The target is the rRNA 2'-O-methyltransferase fibrillarin from Thermogymnomonas acidicola: MPVYGETFRRSGSRLMREWVARRSKLATAILKGFRGLPAGLGEMLYLGASTGTTVSHLSDIYPRSRIFAVEVALEPFSRLLRLAERRSNIYPVLDDASFPERYSFFLEAPDLIYQDISQRNQVQIFMWNADHFDSVREAIFILKATSINSREKPQRVLERAITEFEGSGWKVLNVIDLSPNARNNYLMHLRR

The starting design is a 64-residue minibinder: KRLLFYLINDDDFDAADFILYQYLLDEIFAEYDDDDDDDDEEFDKIVEEADKKFKKIKKKRKKK

The site combines an exposed target strand, Arg14 to Glu18, with a neighboring surface that includes Trp19, Leu31, Asp60 and Ile61. Binder residues 4 to 8 run along that strand, pairing backbone to backbone. The binder's first helix lies by target Ile61, and its second passes target Arg9, Ser11 and Arg14. All structures and binding outcomes here are computed predictions, not measurements.

Round 1 mutates phenylalanine 5 to serine, tyrosine 6 to phenylalanine and glutamine 22 to asparagine. Our calculations indicate that this set disfavors complex formation relative to the start. Originally, binder Phe5 rests against target Arg9 and Met16 through Glu18, while binder Tyr6 hydrogen-bonds to target Arg17, His57 and Asp60. Losing a ring and a hydroxyl could explain the result, but the variant cannot be placed reliably, so its contacts are unknown.

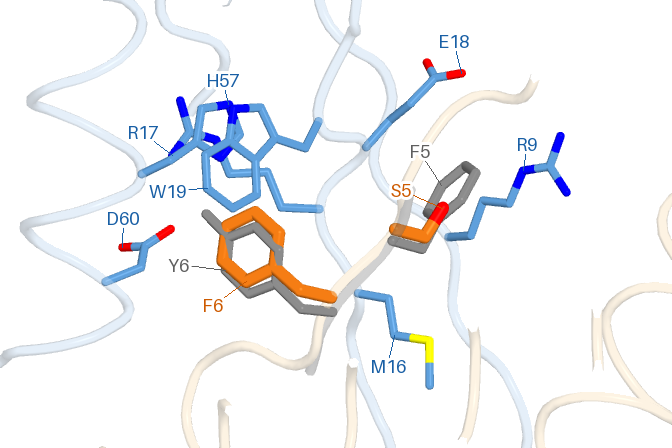
Tyrosine 6 to phenylalanine and phenylalanine 5 to serine near target Met16, His57 and Asp60, with old side chains gray, new ones orange and target residues blue. These views use one predicted model apiece and draw its polar contacts as dashes; some don't hold up in repeat predictions, and the text doesn't count them.

Round 2 mutates asparagine 9 to aspartate and aspartate 39 to glutamate. By the model's reckoning, this variant is a stronger binder, and it becomes the best design so far. Binder loop residue 9 keeps its hydrogen bond to the backbone of target Leu15 and trades one to target Ser13 for a salt bridge with target Arg14. Binder Glu39 makes no lasting contact, so the charge pairing is the likelier cause, though neither mutation is tested alone.

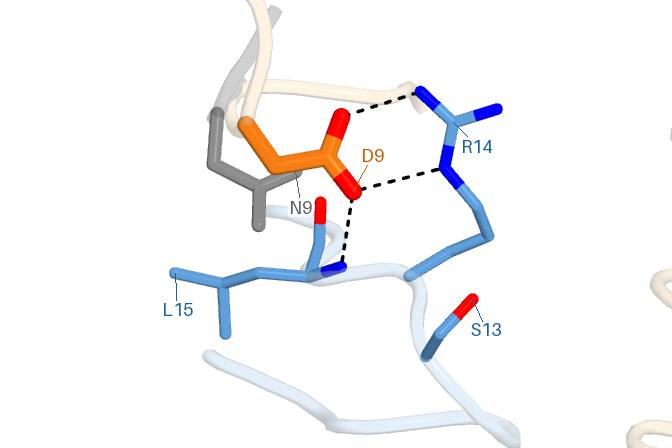
Asparagine 9 to aspartate beside target Ser13, Arg14 and Leu15.

In round 3, with phenylalanine 5 to serine and lysine 64 to arginine installed, the design is predicted to prove a far inferior binder. Serine retains only target Met16 from the broad patch that the ring covers. The binder's terminal residue stays off the target either way, which points to lost strand packing as the cause.

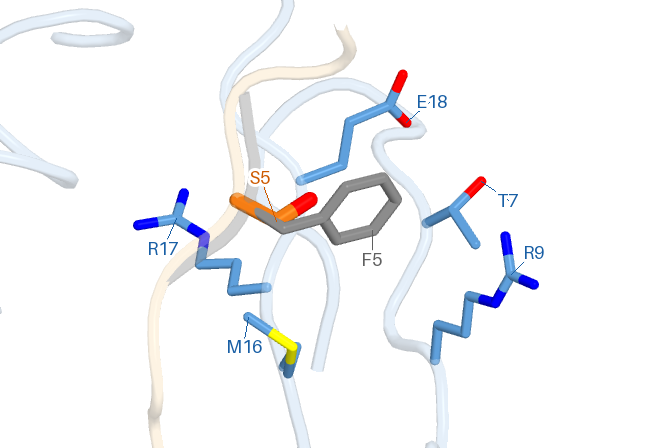
Phenylalanine 5 to serine near target Arg9, Met16, Arg17 and Glu18.

If we introduce aspartate 9 to tryptophan and aspartate 44 to serine in round 4, we see much looser predicted binding. Binder Trp9 gives up the aspartate's contacts with target Arg14 and Leu15, and the shorter Ser44, in the binder's second helix, loses the hydrogen bond to target Ser11. Either loss may contribute.

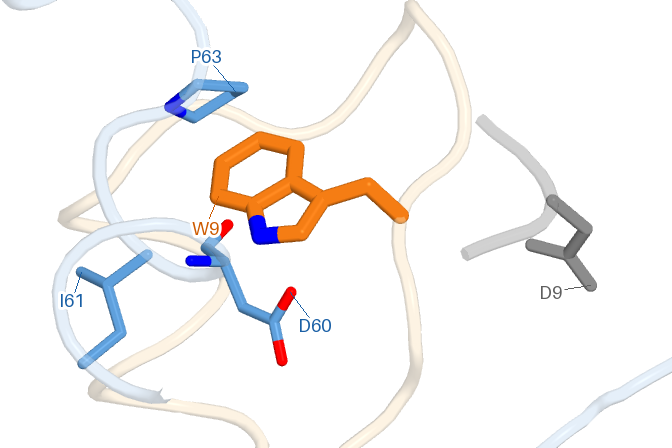
Aspartate 9 to tryptophan, with the old binder overlaid on the new pose and target Asp60, Ile61 and Pro63 drawn.

Tyrosine 6 to lysine and aspartate 9 to leucine, applied in round 5, yield a far looser binder in the model. Binder Lys6 keeps the backbone pairing and forms a salt bridge with target Asp60, but it loses tyrosine's hydrogen bonds to target His57 and the Arg17 side of the site, and brings positive charge near that arginine. Binder Leu9 disengages. A new salt bridge evidently need not repay what is lost around it.

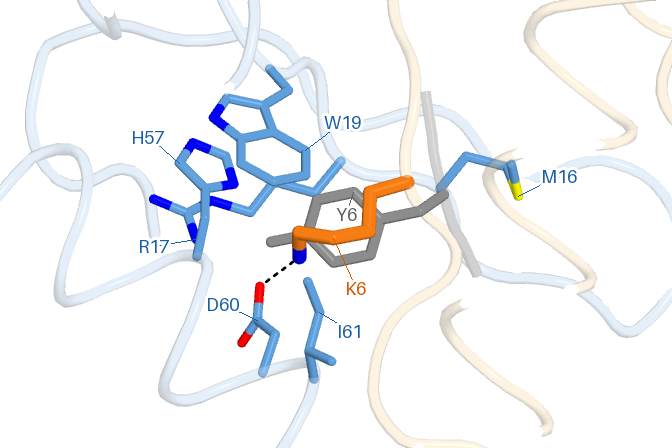
Tyrosine 6 to lysine among target Arg17, Trp19, His57 and Asp60.

In round 6, leucine 3 to aspartate, leucine 7 to glutamine and valine 47 to proline are together expected to lower affinity sharply. Binder Asp3 gains a hydrogen bond to the backbone of target Ala21 but sits near the like charge of target Glu18. Binder Gln7 hydrogen-bonds to target Arg14, yet both it and binder Pro47 lose packing against target Met16. Proline may also distort the second helix.

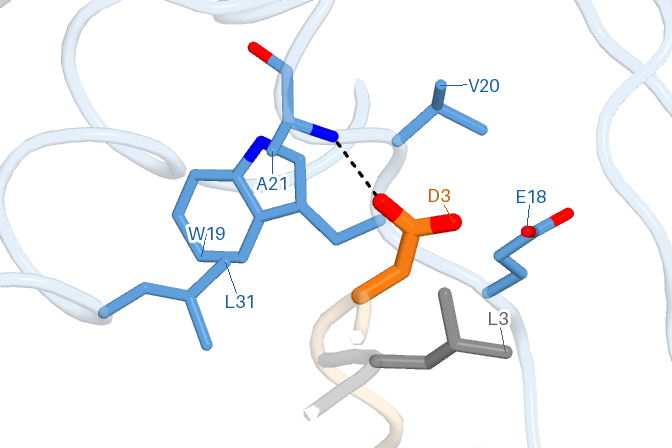
Leucine 3 to aspartate near target Glu18, Val20 and Ala21.

Round 7 mutates isoleucine 8 to leucine and aspartate 40 to glutamate. Our calculations indicate that the pair disfavors complex formation. Binder Leu8 keeps its backbone bond to target Leu15 but no longer reaches target Met16, and binder Glu40 drops the salt bridge to target Arg9. Even with chemistry conserved, branching or length seems to matter.

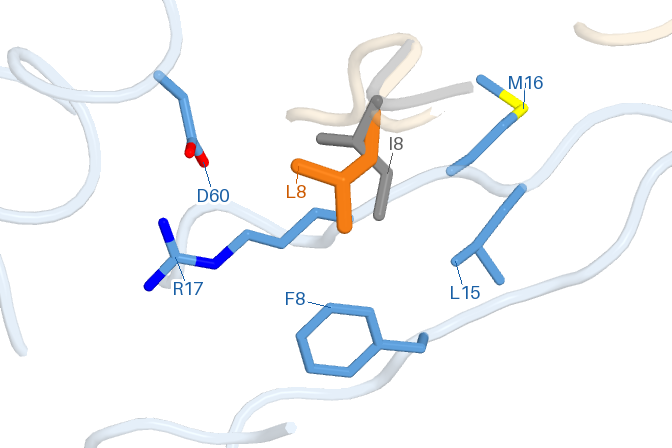
Isoleucine 8 to leucine beside target Phe8, Leu15, Met16 and Arg17.

Round 8 mutates arginine 2 to lysine, phenylalanine 5 to serine and phenylalanine 18 to asparagine. By the model's reckoning, this is a weaker binder than the best design so far. Binder Asn18 finds hydrogen bonds to the target backbone, but the whole binder shifts, and its Leu4 loses backbone pairing with target Trp19. Removing the ring at position 5 is again a plausible cause.

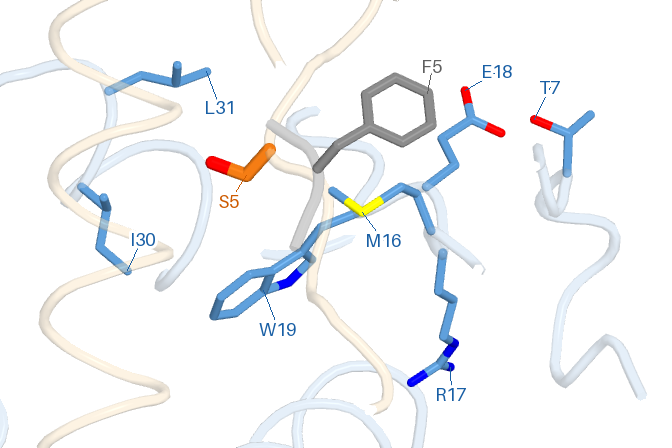
Phenylalanine 5 to serine with target Met16, Arg17, Glu18 and Trp19.

In round 9, with arginine 2 to valine, phenylalanine 18 to asparagine and aspartate 40 to asparagine installed, we predict a far inferior binder. Binder Val2 leaves target Leu31, and neutral binder Asn40 offers target Arg9 a hydrogen bond in place of a salt bridge. Binder Asn18 exchanges packing on target Trp19 for hydrogen bonds to the backbone of target Asp60 and Ile61. These effects cannot be separated here.

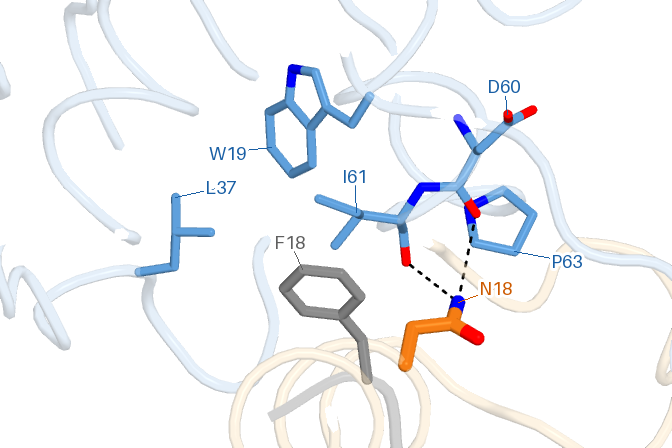
Phenylalanine 18 to asparagine near target Trp19, Asp60 and Ile61.

If we introduce leucine 3 to lysine, phenylalanine 18 to asparagine and alanine 50 to threonine in round 10, we see tighter predicted binding, and all three join the round 2 mutations. Binder positions 3 and 50 make little or no contact before or after. In the first helix, binder Asn18 again bonds to the target backbone, and its neighbor Ile19 settles against target Leu37, Ile61 and Tyr62. This rearrangement may supply the gain, which would suggest that Asn18's companions caused the earlier setbacks. The design improves even though binder Asp9 loses its salt bridge to target Arg14.

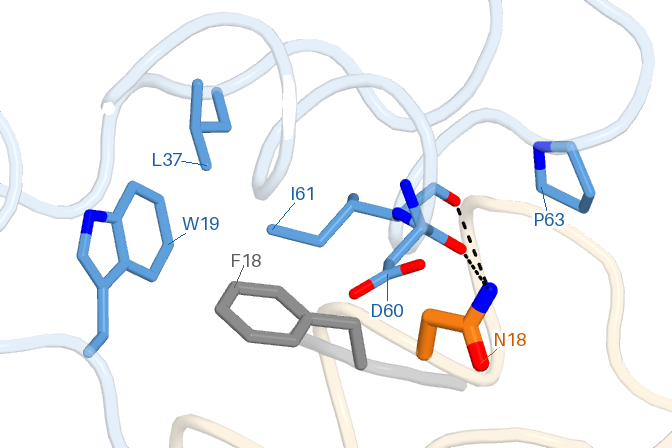
Phenylalanine 18 to asparagine with target Trp19, Leu37, Asp60 and Ile61.

Glutamine 22 to leucine, applied alone in round 11, yields a tighter binder in the model and is carried forward. In the binder's first helix, glutamine lies against target Trp19, whereas leucine only grazes target Trp19, Ile30, Leu37 and Ile61. Such light contacts explain little, but a nonpolar side chain probably suits these hydrophobic surroundings better than an amide that needs hydrogen-bond partners.

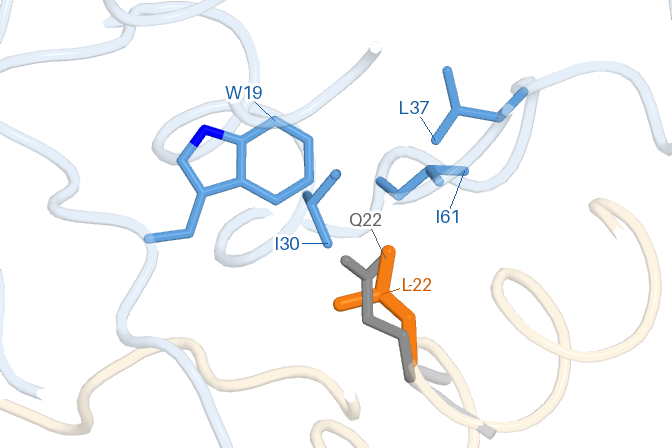
Glutamine 22 to leucine among target Trp19, Ile30, Leu37 and Ile61.

In round 12, leucine 7 to proline is expected to leave affinity intact, and it is not adopted. Binder Pro7 keeps contact with target Met16 and loses target Arg14. Proline has no backbone NH to donate, which may be tolerable because the strand pairing runs through binder residues 4, 6 and 8.

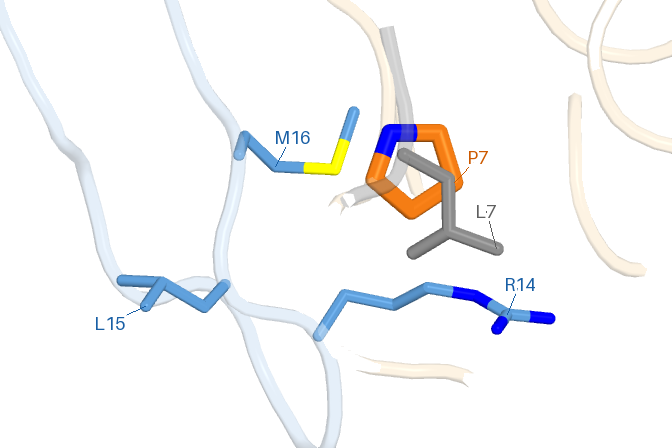
Leucine 7 to proline beside target Arg14, Leu15 and Met16.

Round 13 mutates lysine 60 to glutamate. Our calculations indicate that this is neutral toward complex formation, so lysine stays. The position, late in the binder's second helix, has no stable contact with the target with either charge.

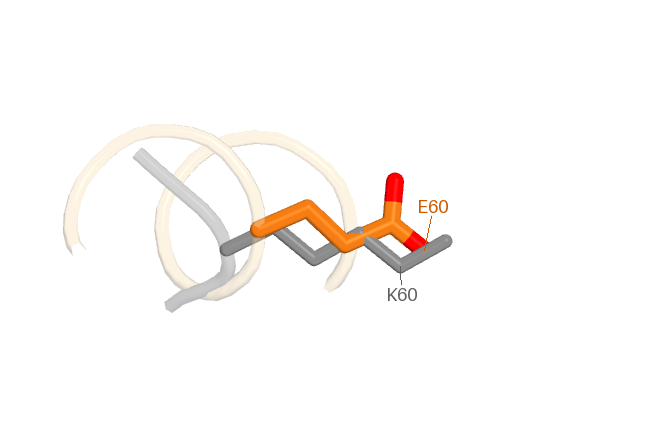
Lysine 60 to glutamate, with no target residue near enough to draw.

Round 14 combines arginine 2 to lysine with leucine 7 to proline. By the model's reckoning, the variant binds about as well as the best design so far, which stands. Binder Lys2 reproduces arginine's packing against target Leu31 and its hydrogen bond to that residue's backbone, and the proline behaves as before.

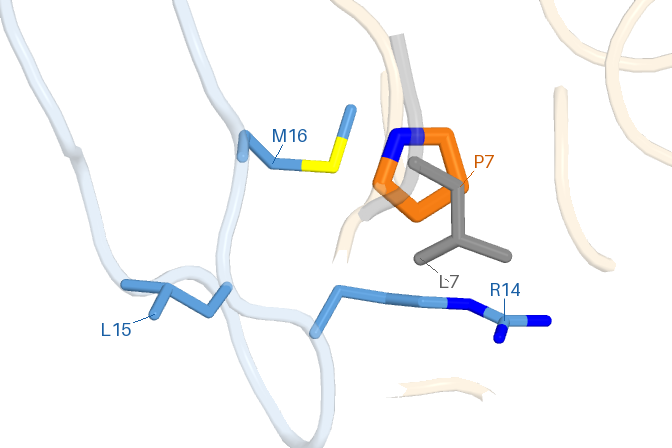
Leucine 7 to proline along target Arg14, Leu15 and Met16.

In round 15, with arginine 2 to lysine and phenylalanine 29 to leucine installed, we predict an equivalent binder, and neither is kept. Binder Lys2 still leans on target Leu31, now without the hydrogen bond, suggesting that this bond is dispensable. Binder position 29, in the first helix, remains outside the interface.

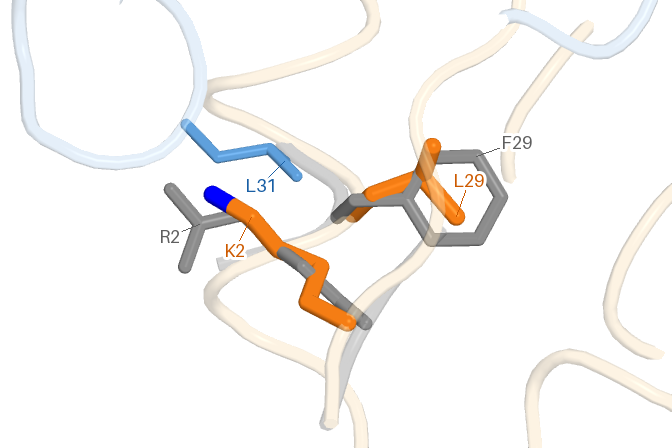
Arginine 2 to lysine and phenylalanine 29 to leucine, with target Leu31.

If we introduce arginine 61 to leucine in round 16, we see steady predicted binding, and arginine stays. Neither side chain engages the target from this end of the binder's second helix.

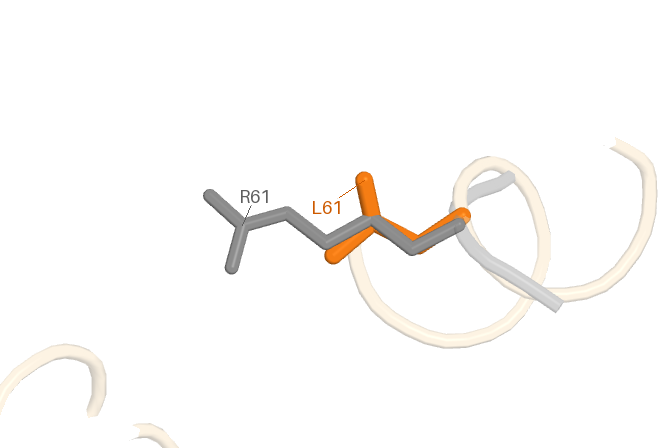
Arginine 61 to leucine, with no target residue within drawing range.

The best design overall comes from round 11: KRKLFYLIDDDDFDAADNILYLYLLDEIFAEYDDDDDDEDEEFDKIVEETDKKFKKIKKKRKKK

It carries asparagine 9 to aspartate, aspartate 39 to glutamate, leucine 3 to lysine, phenylalanine 18 to asparagine, alanine 50 to threonine and glutamine 22 to leucine. It is predicted to bind far better than the start, and its interface is modelled with confidence.

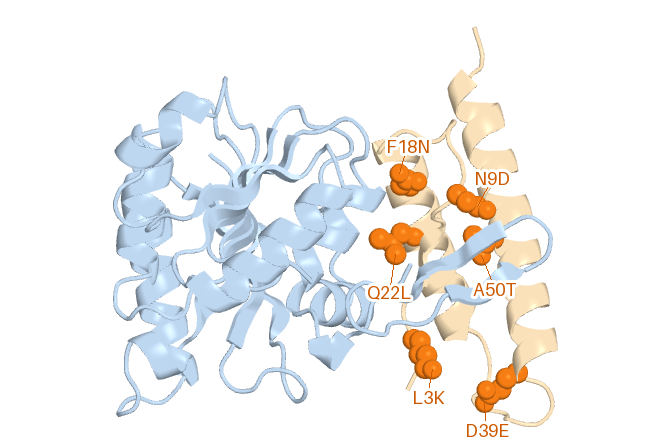
The final complex, with the target pale blue, the binder pale orange and side chains that differ from the start as orange spheres.

For this target, the predictions favor a binder strand paired through Leu4, Tyr6 and Ile8. Position 5 appears to want a broad ring across target Arg9 and Met16, position 6 an aromatic that can hydrogen-bond to target His57 and Asp60, and position 8 isoleucine's branched shape. In the binder's first helix, they favor Asn18 bonding to the target backbone, with nonpolar Ile19 and Leu22 facing target Leu37 and Ile61. Binder aspartates complement the target's arginines, with positions 10 and 51 meeting Arg14, 26 meeting Arg35 and 40 meeting Arg9.

The predictions argue against serine at binder position 5, replacing the tyrosine at 6, bulky hydrophobic residues at 9 and altering the aspartate at 40, although each warning comes from combined mutations. Lysine at 2 and proline at 7 are tolerated, and the mutations tried at 29, 60 and 61, away from the interface, bring no predicted gain.